Mutating a nanobody against a PTS sugar transporter subunit IIA

A glutamine, able both to donate and to accept hydrogen bonds, sits among aromatic and aliphatic side chains on a helical face of the target, PTS sugar transporter subunit IIA from uncultured Faecalibaculum sp. The binder is a nanobody. All structures and binding effects described here are computed, and none has been tested by experiment.

Target sequence: MTRILLAGHGSWAAGMKSGVEMVAGPQPAMEAVNFTGNTEQLAADLKAAAAHGQDLLVLCDLAGGYPFQCAALQFHDRPQTVVAGGVSAPMVLELVLQLEKTPAELMKLAEEAGHKAIRFMTF

Starting nanobody: QVQLQESGGGLVQAGGSLRLSCAASGSVPRILLAGWYRQAPGKQREFVAISILDLTKYAGSVKGRFTISRDNAKNTVYLQMNSLEPEDTAVYYCNVYMDSEKYWGQGTQVTVSA

Predicted starting complex, target first:
């Protein structure tokens, strides 16, 4: 089973977890880590959140942002681990009923769902 | 097609320095994450150094002696190796991510004599 680790600036990760759980119900395999400027705390929180040893999908607010970079450094040699940025709520919602899939398989599904979810109206 | 060309290896006496290069060629997007790994005879491949954007990390055994760097204009990754020890003898591999795809170099031999 793959576990999801949300990591982002400010309360983005907590907010994403809250919003996803409002729509899809409780998600015990999904954890949120917030970056509020303390780099040592972020590194410690990421390490603690990944201590379970299961397959890991790290989903970040911004590709190349500090939480993304820190996760990449922390997990660069961890097997069955993907670190991704630019994550939207539809991407996370696509995954929460499919956690038996590997992180790589999940990321392919999330990427497609994220692109398809962008809709708008111009008045 | 992306190709990685490693260079800069060779034979050096203990205490010496080498600079490894890993150049990406072809129709190549920018390097997102770059790293160096090494494998000594009879041992597992081990992490040496990694760079992603603004952050770097080093294996404890090389910290303070080795420096990873990048030249994004040339799509090239470097490993500056100072104060070399016989224990640094290994084949060194570069590893890069470009977008979602991972690439490995063929390896370059570094031999450090006592």

Numbering runs sequentially along each chain, not by an antibody scheme. That glutamine is target Gln69, near Tyr66, Phe68, Ala72 and Leu73, with Gly64 and His76 in flanking loops. The nanobody meets this face mainly through its CDR2 loop, along with CDR1 Leu32 and framework Tyr37 and Phe47. Mutations are always in the nanobody. Each design is built from and compared with the best so far, called the reference.

1. With methionine 98 changed to isoleucine, predicted affinity holds about steady. Neither side chain at this CDR3 position makes lasting contact with the target, which probably explains the indifference. The starting nanobody remains the reference.

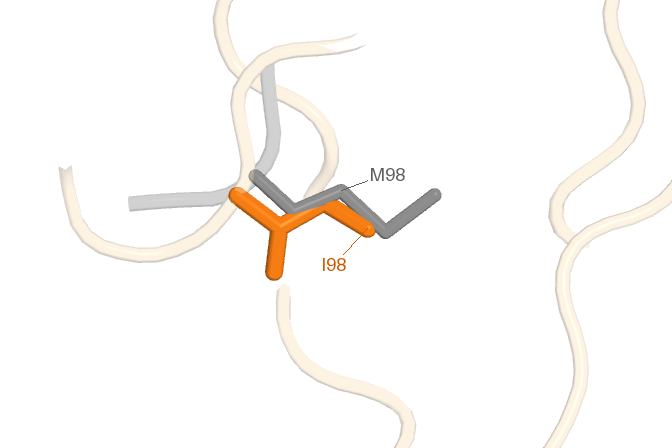
Methionine 98 to isoleucine, with the old side chain gray and the new one orange; target residues, blue in these close-ups, are too distant to appear. These views use one predicted model apiece and draw its polar contacts as dashes; the discussion ignores those that don't recur across predictions.

2. If you mutate serine 100 to asparagine, predicted binding goes up. The CDR3 serine has no steady contact, while the longer, polar asparagine just grazes target Glu111. So faint a touch hardly explains the gain. This design becomes the reference.

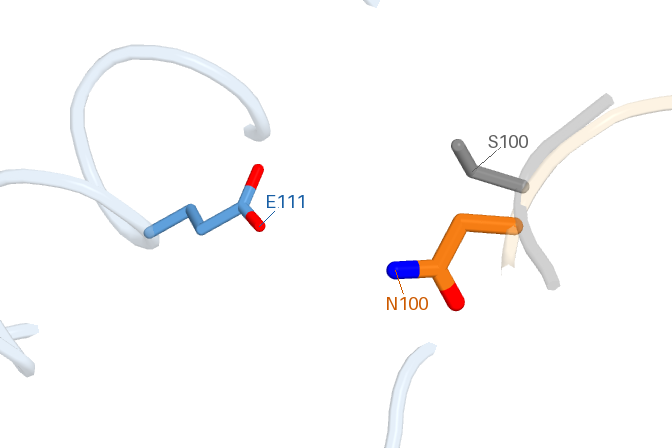
Serine 100 to asparagine, beside target Glu111.

3. With leucine 33 to phenylalanine, isoleucine 52 to serine, leucine 53 to lysine and threonine 56 to methionine in place, the target is predicted to be engaged better than by the reference. In CDR1, Leu33 only brushes target Ala72, whereas the broad Phe33 ring rests against Phe68, Gln69, Ala72 and Leu73. In CDR2, Ser52 gives up isoleucine's wider packing but hydrogen bonds to target Gln69, as does the Lys53 backbone. Met56, like the threonine, skims target Leu73. Pairing an aromatic cover with polar partners for the glutamine may help, though no single mutation can be credited. All four carry forward.

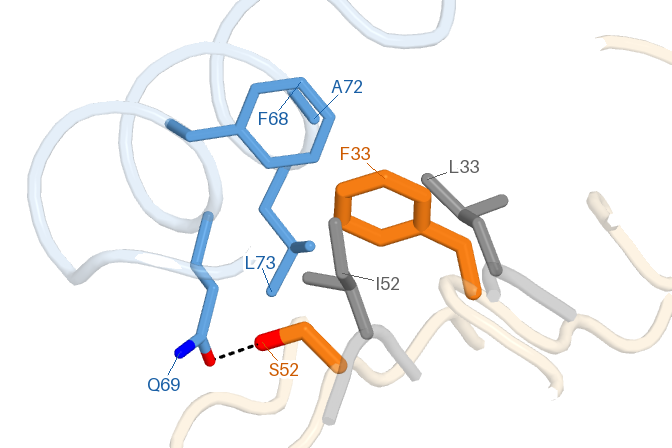
Isoleucine 52 to serine and leucine 33 to phenylalanine, with target Phe68, Gln69, Ala72 and Leu73.

4. It seems that aspartate 54 to glycine, placed in the reference, is highly unfavorable to predicted binding. Asp54 in CDR2 packs against target Gln69 and hydrogen bonds to it through both side chain and backbone. The glycine design yields no reliable binding pose. In this setting, losing the carboxylate and loosening the loop may cost too much, and the reference stands.

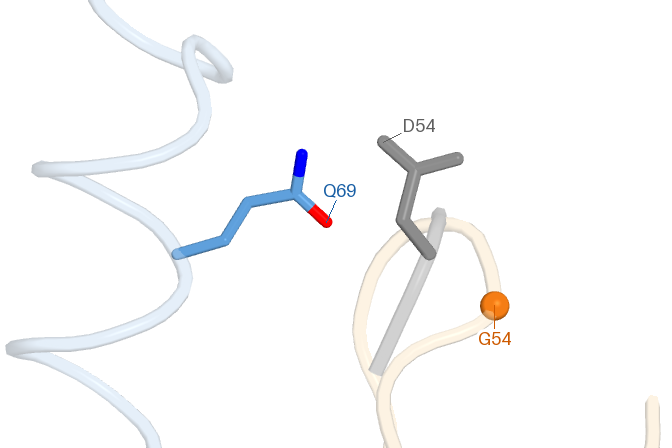
Aspartate 54 to glycine, beside target Gln69.

5. This design combines arginine 30 to threonine, isoleucine 50 to valine and aspartate 54 to glycine, and its predicted binding is stronger than that of the reference. Position 30 in CDR1 makes no steady contact either way. The smaller Val50 in CDR2 still lies against target Leu73 and His76, and Gly54 keeps the backbone bond to Gln69. Nanobody Tyr37 gains a hydrogen bond to target His76, and Phe33 shifts toward that histidine, leaving Phe68, Gln69 and Leu73. The glycine that is so costly alone is thus accommodated in company, perhaps because the nanobody seats differently. This is the new reference.

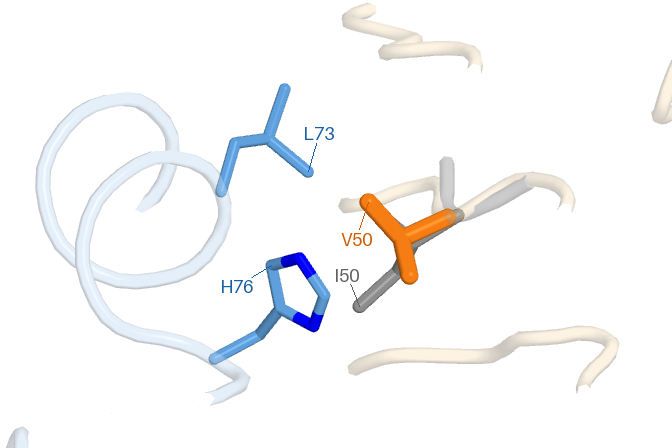
Isoleucine 50 to valine, with target Leu73 and His76.

6. Together, leucine 32 to aspartate, lysine 53 to threonine and lysine 57 to histidine sharply reduce predicted binding. No dependable pose emerges. In the reference, Leu32 touches target Phe68 and Lys57 lies along target Leu73. A carboxylate is a poor partner for a phenyl ring, but the three effects cannot be separated.

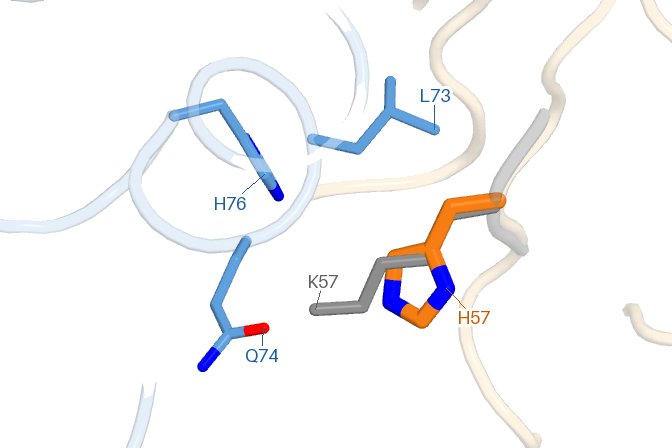
Lysine 57 to histidine, overlaid on the reference pose, with target Leu73, Gln74 and His76.

7. With lysine 53 returned to leucine, predicted affinity falls. Both side chains pack against target Gly64 and Gln69, so the contacts do not explain the loss. A branched, greasy group may sit poorly beside this polar spot. Lys53 stays.

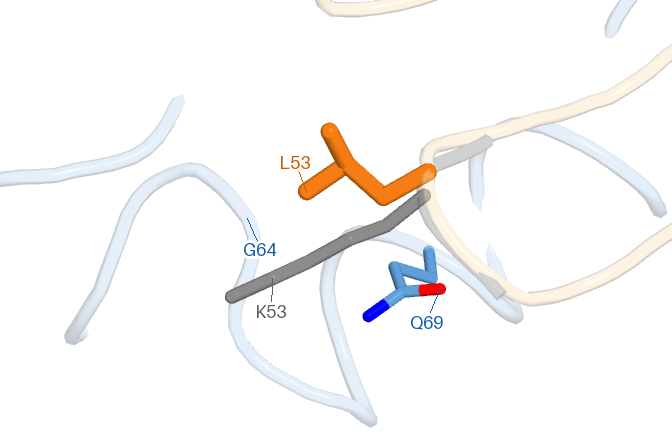
Lysine 53 to leucine, with target Gly64 and Gln69.

8. If you mutate valine 50 to arginine, serine 51 to methionine and methionine 56 to phenylalanine, predicted binding goes down steeply. The model finds no convincing pose. Ser51 and Met56 only skim target Leu73, but Val50 fits against Leu73 and His76, where a long, charged arginine plausibly lacks room. The reference is unchanged.

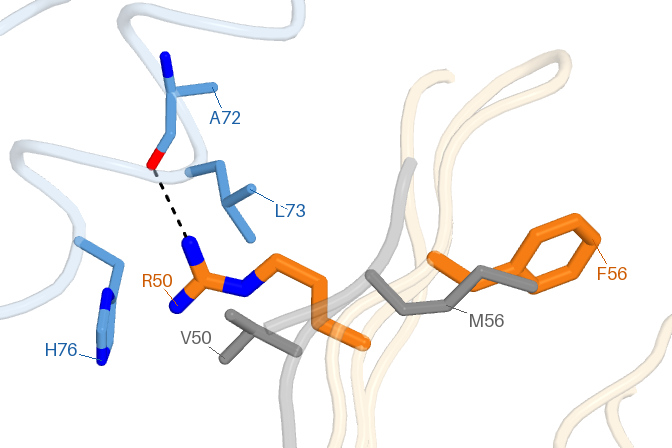
Valine 50 to arginine and methionine 56 to phenylalanine, with target Ala72, Leu73 and His76.

9. With leucine 32 to isoleucine, serine 51 to methionine and leucine 55 to arginine in place, the target is predicted to be engaged worse than by the reference. Ile32 keeps the contact with target Phe68, and Met51 remains peripheral. Arg55 in CDR2 adds a hydrogen bond to target Tyr66 but loses leucine's contact with Leu73. Nanobody Phe33 and Ser52 now reach that leucine, while Lys57 leaves it and the Gly54 bond to target Gln69 disappears. The new hydrogen bond apparently does not repay these losses, and the design is set aside.

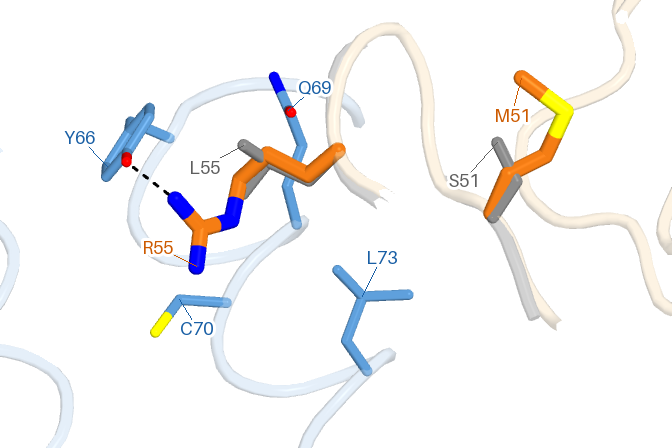
Leucine 55 to arginine and serine 51 to methionine, with target Tyr66, Gln69, Cys70 and Leu73.

10. Valine 50 to isoleucine, placed alone in the reference, appears unfavorable to predicted binding. Either residue contacts target Leu73 and His76, so the extra carbon reaches no new partner and may simply crowd the fit. This isolates one part of design 5 and supports keeping its valine.

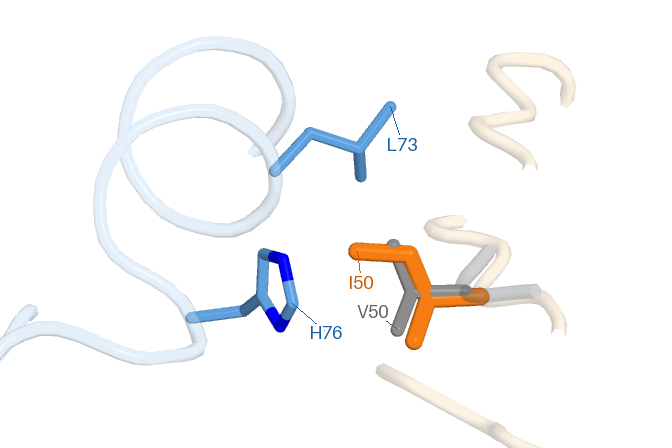
Valine 50 to isoleucine, with target Leu73 and His76.

11. This design carries valine 50 to isoleucine, lysine 53 to leucine and methionine 56 to serine, and its predicted binding is far weaker than that of the reference. The mutated positions keep their partners, yet nanobody Tyr37 loses its bond to target His76, and Lys57 leaves target Leu73. The first two mutations are each unfavorable alone and may compound; the serine's share is unknown. None is kept.

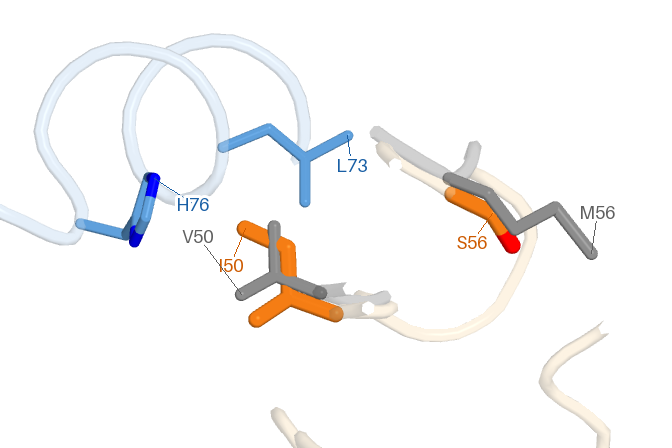
Valine 50 to isoleucine and methionine 56 to serine, with target Leu73 and His76.

12. What phenylalanine 33 to serine, glycine 54 to threonine and leucine 55 to tyrosine do to predicted binding is greatly reduce it. No pose can be trusted. Serine removes the ring that covers target Ala72 and His76, while threonine and tyrosine add bulk where CDR2 meets target Gln69. Any of these could be responsible, and the reference stands.

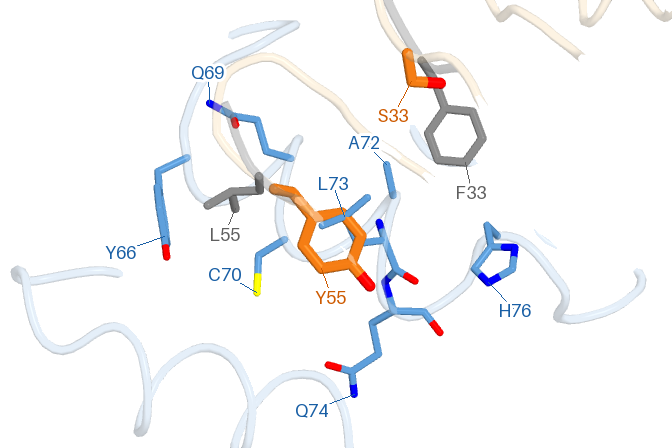
Leucine 55 to tyrosine and phenylalanine 33 to serine, overlaid on the reference pose, with target residues including Tyr66, Gln69, Ala72 and His76.

13. With leucine 32 to phenylalanine, serine 52 to histidine, leucine 55 to methionine and methionine 56 to glutamine introduced, predicted affinity falls sharply. The complex has no well-defined pose. Rings replacing Leu32 at target Phe68 and Ser52 at target Gln69 may overfill the interface, though the cause is unresolved. The design is dropped.

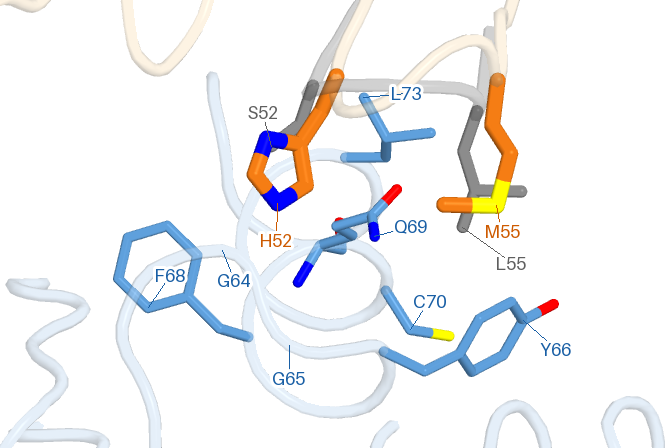
Leucine 55 to methionine and serine 52 to histidine, overlaid on the reference pose, with target residues including Tyr66, Phe68, Gln69 and Leu73.

14. If you mutate lysine 53 to glycine, predicted binding stays about the same. Lysine's packing against target Gly64 and Gln69 shrinks to a faint touch on Gln69, while nanobody Ser52 picks up target Leu73. The lysine side chain therefore seems dispensable, suggesting that design 7 reflects a penalty for leucine more than a need for charge. The reference keeps Lys53.

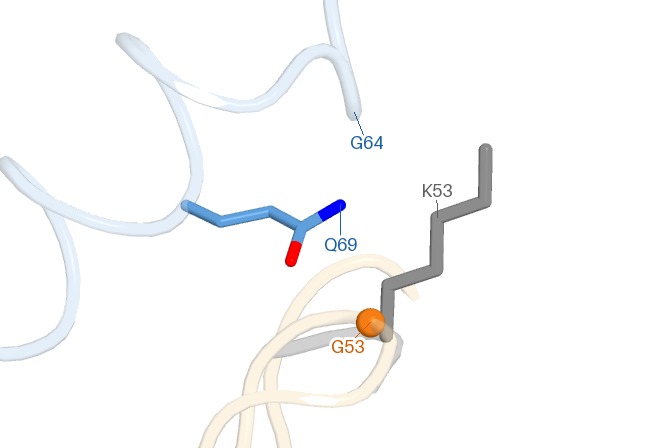
Lysine 53 to glycine, with target Gly64 and Gln69.

15. With valine 50 to alanine, serine 52 to alanine, leucine 55 to phenylalanine and lysine 57 to valine in place, the target is predicted to be engaged far worse than by the reference. No credible pose results. Val50, Leu55 and Lys57 all contact target Leu73, so reshaping them together may undo the packing around it. The reference is retained.

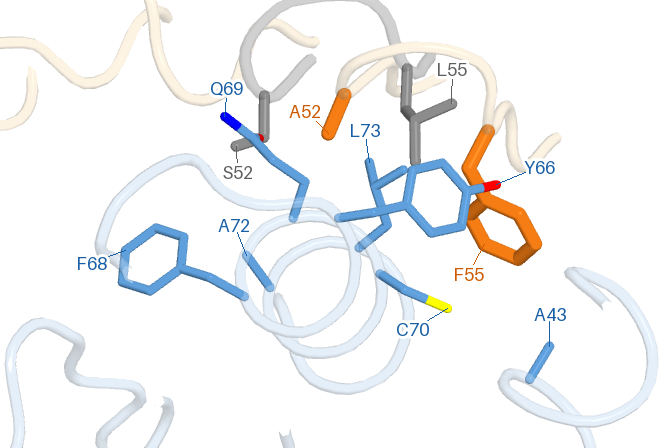
Leucine 55 to phenylalanine and serine 52 to alanine, with target residues including Tyr66, Gln69 and Leu73.

16. It seems that leucine 32 to methionine, glycine 54 to glutamate, methionine 56 to tryptophan and lysine 57 to tryptophan are jointly very unfavorable to predicted binding. The model cannot place this nanobody with confidence. Adjacent tryptophans near target Leu73 may be too bulky, and glutamate could disturb the backbone bond to target Gln69. Nothing carries forward.

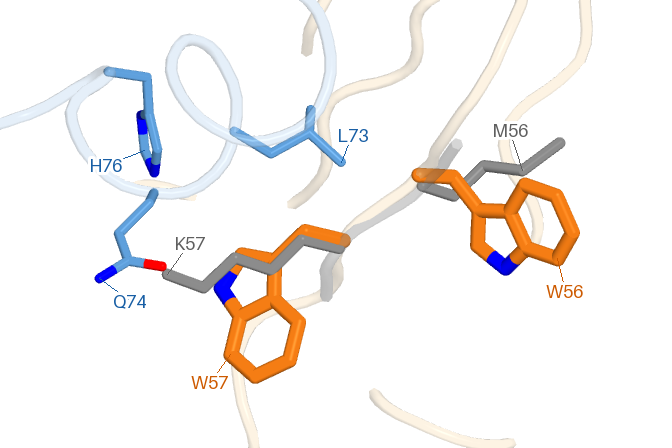
Lysine 57 and methionine 56 each to tryptophan, overlaid on the reference pose, with target Leu73, Gln74 and His76.

17. This design has valine 50 to isoleucine, serine 52 to isoleucine, lysine 53 to leucine and tyrosine 97 to histidine, and its predicted binding is weaker than that of the reference. Ile52 reaches beyond target Gln69 to Ala72 and Leu73, but nanobody Phe33 loses Ala72, as though the two compete for space. Position 97 in CDR3 has no steady contact either way. Ile50 and Leu53, each unfavorable alone, could account for the decline. The reference stands.

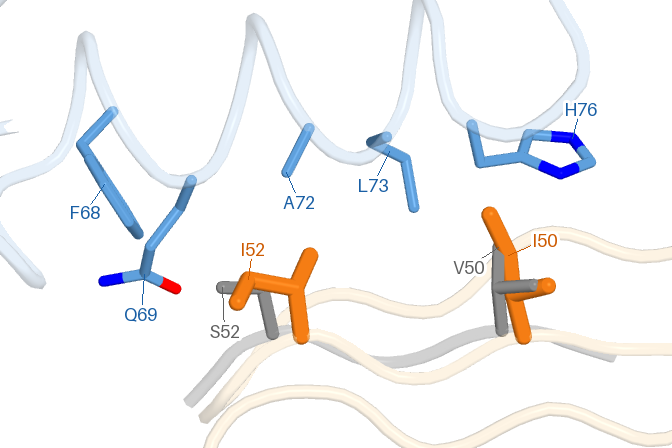
Serine 52 and valine 50 each to isoleucine, with target Phe68, Gln69, Ala72, Leu73 and His76.

18. Relative to the reference, phenylalanine 33 to leucine, valine 50 to isoleucine and serine 52 to isoleucine reduce predicted binding. Leu33 scarcely reaches target Ala72, while Ile52 spreads over Phe68, Gln69 and Leu73. Nanobody Lys57 gains a hydrogen bond to the target's Leu73 backbone, but the bonds from Tyr37 to target His76 and from Gly54 to target Gln69 are lost. Wider packing at position 52 seems not to compensate, so the design is not kept.

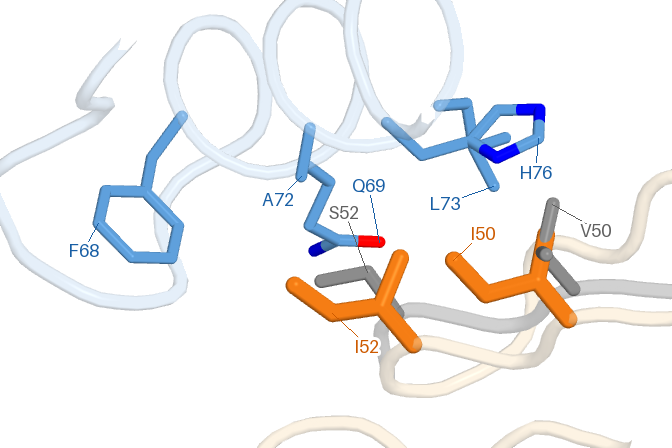
Serine 52 and valine 50 each to isoleucine, with target Phe68, Gln69, Ala72, Leu73 and His76.

19. With serine 51 to arginine, leucine 55 to phenylalanine and methionine 56 to valine introduced, predicted affinity falls steeply, and no reliable pose remains. Of the replaced residues, only Leu55 packs closely, against target Tyr66, Gln69 and Leu73. A rigid ring may not fit there, consistent with designs 12 and 15, although it is never tested alone. The reference is unchanged.

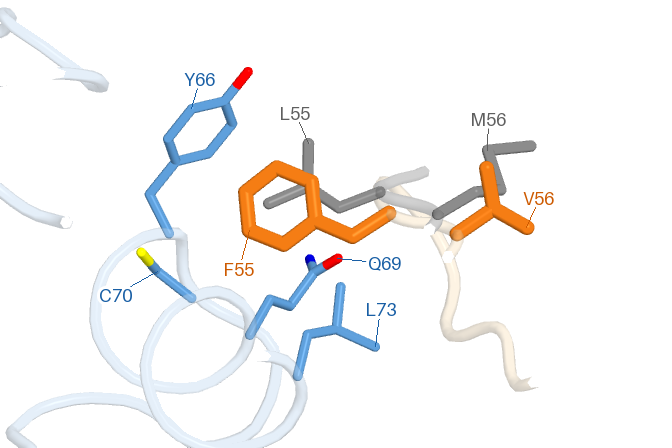
Leucine 55 to phenylalanine and methionine 56 to valine, with target Tyr66, Gln69, Cys70 and Leu73.

The best overall is design 5, which carries Thr30, Phe33, Val50, Ser52, Lys53, Gly54, Met56 and Asn100. It is predicted to bind far better than the starting nanobody, with moderate confidence in the modelled interface.

Final nanobody: QVQLQESGGGLVQAGGSLRLSCAASGSVPTILFAGWYRQAPGKQREFVAVSSKGLMKYAGSVKGRFTISRDNAKNTVYLQMNSLEPEDTAVYYCNVYMDNEKYWGQGTQVTVSA

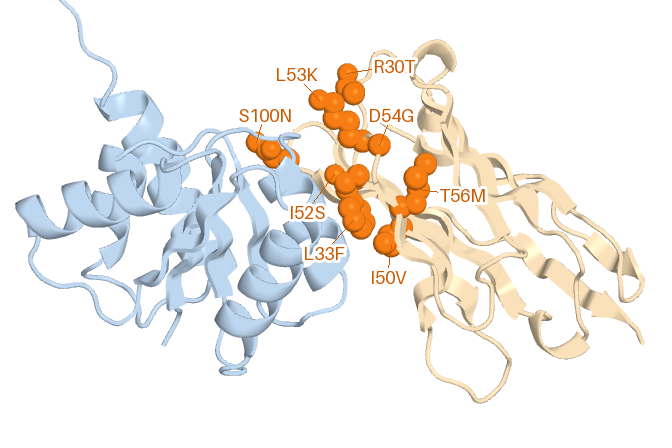
The final complex, with the target pale blue, the nanobody pale orange and side chains that differ from the start as orange spheres.

The predictions favor a compact CDR2 fitted around target Gln69 and Leu73. At Gln69, that means a small Ser52, a backbone hydrogen bond from position 54, and lysine or glycine rather than leucine at 53. Glycine at 54 is favored only together with Thr30 and Val50. Against target Leu73 and His76, valine suits position 50 better than isoleucine. Leu55 spans target Tyr66, Gln69 and Leu73, and Lys57 also flanks that leucine.

Beyond CDR2, the favored design keeps Leu32 on target Phe68 and surrounds target His76 with aromatic Phe33, Phe47 and the hydrogen-bonding Tyr37. Asn100 is favored too, for reasons its contacts leave unclear. The predictions discourage bulky replacements in CDR2 and changes that sacrifice the hydrogen bonds to Gln69 or His76, though most of that evidence comes from combined mutations.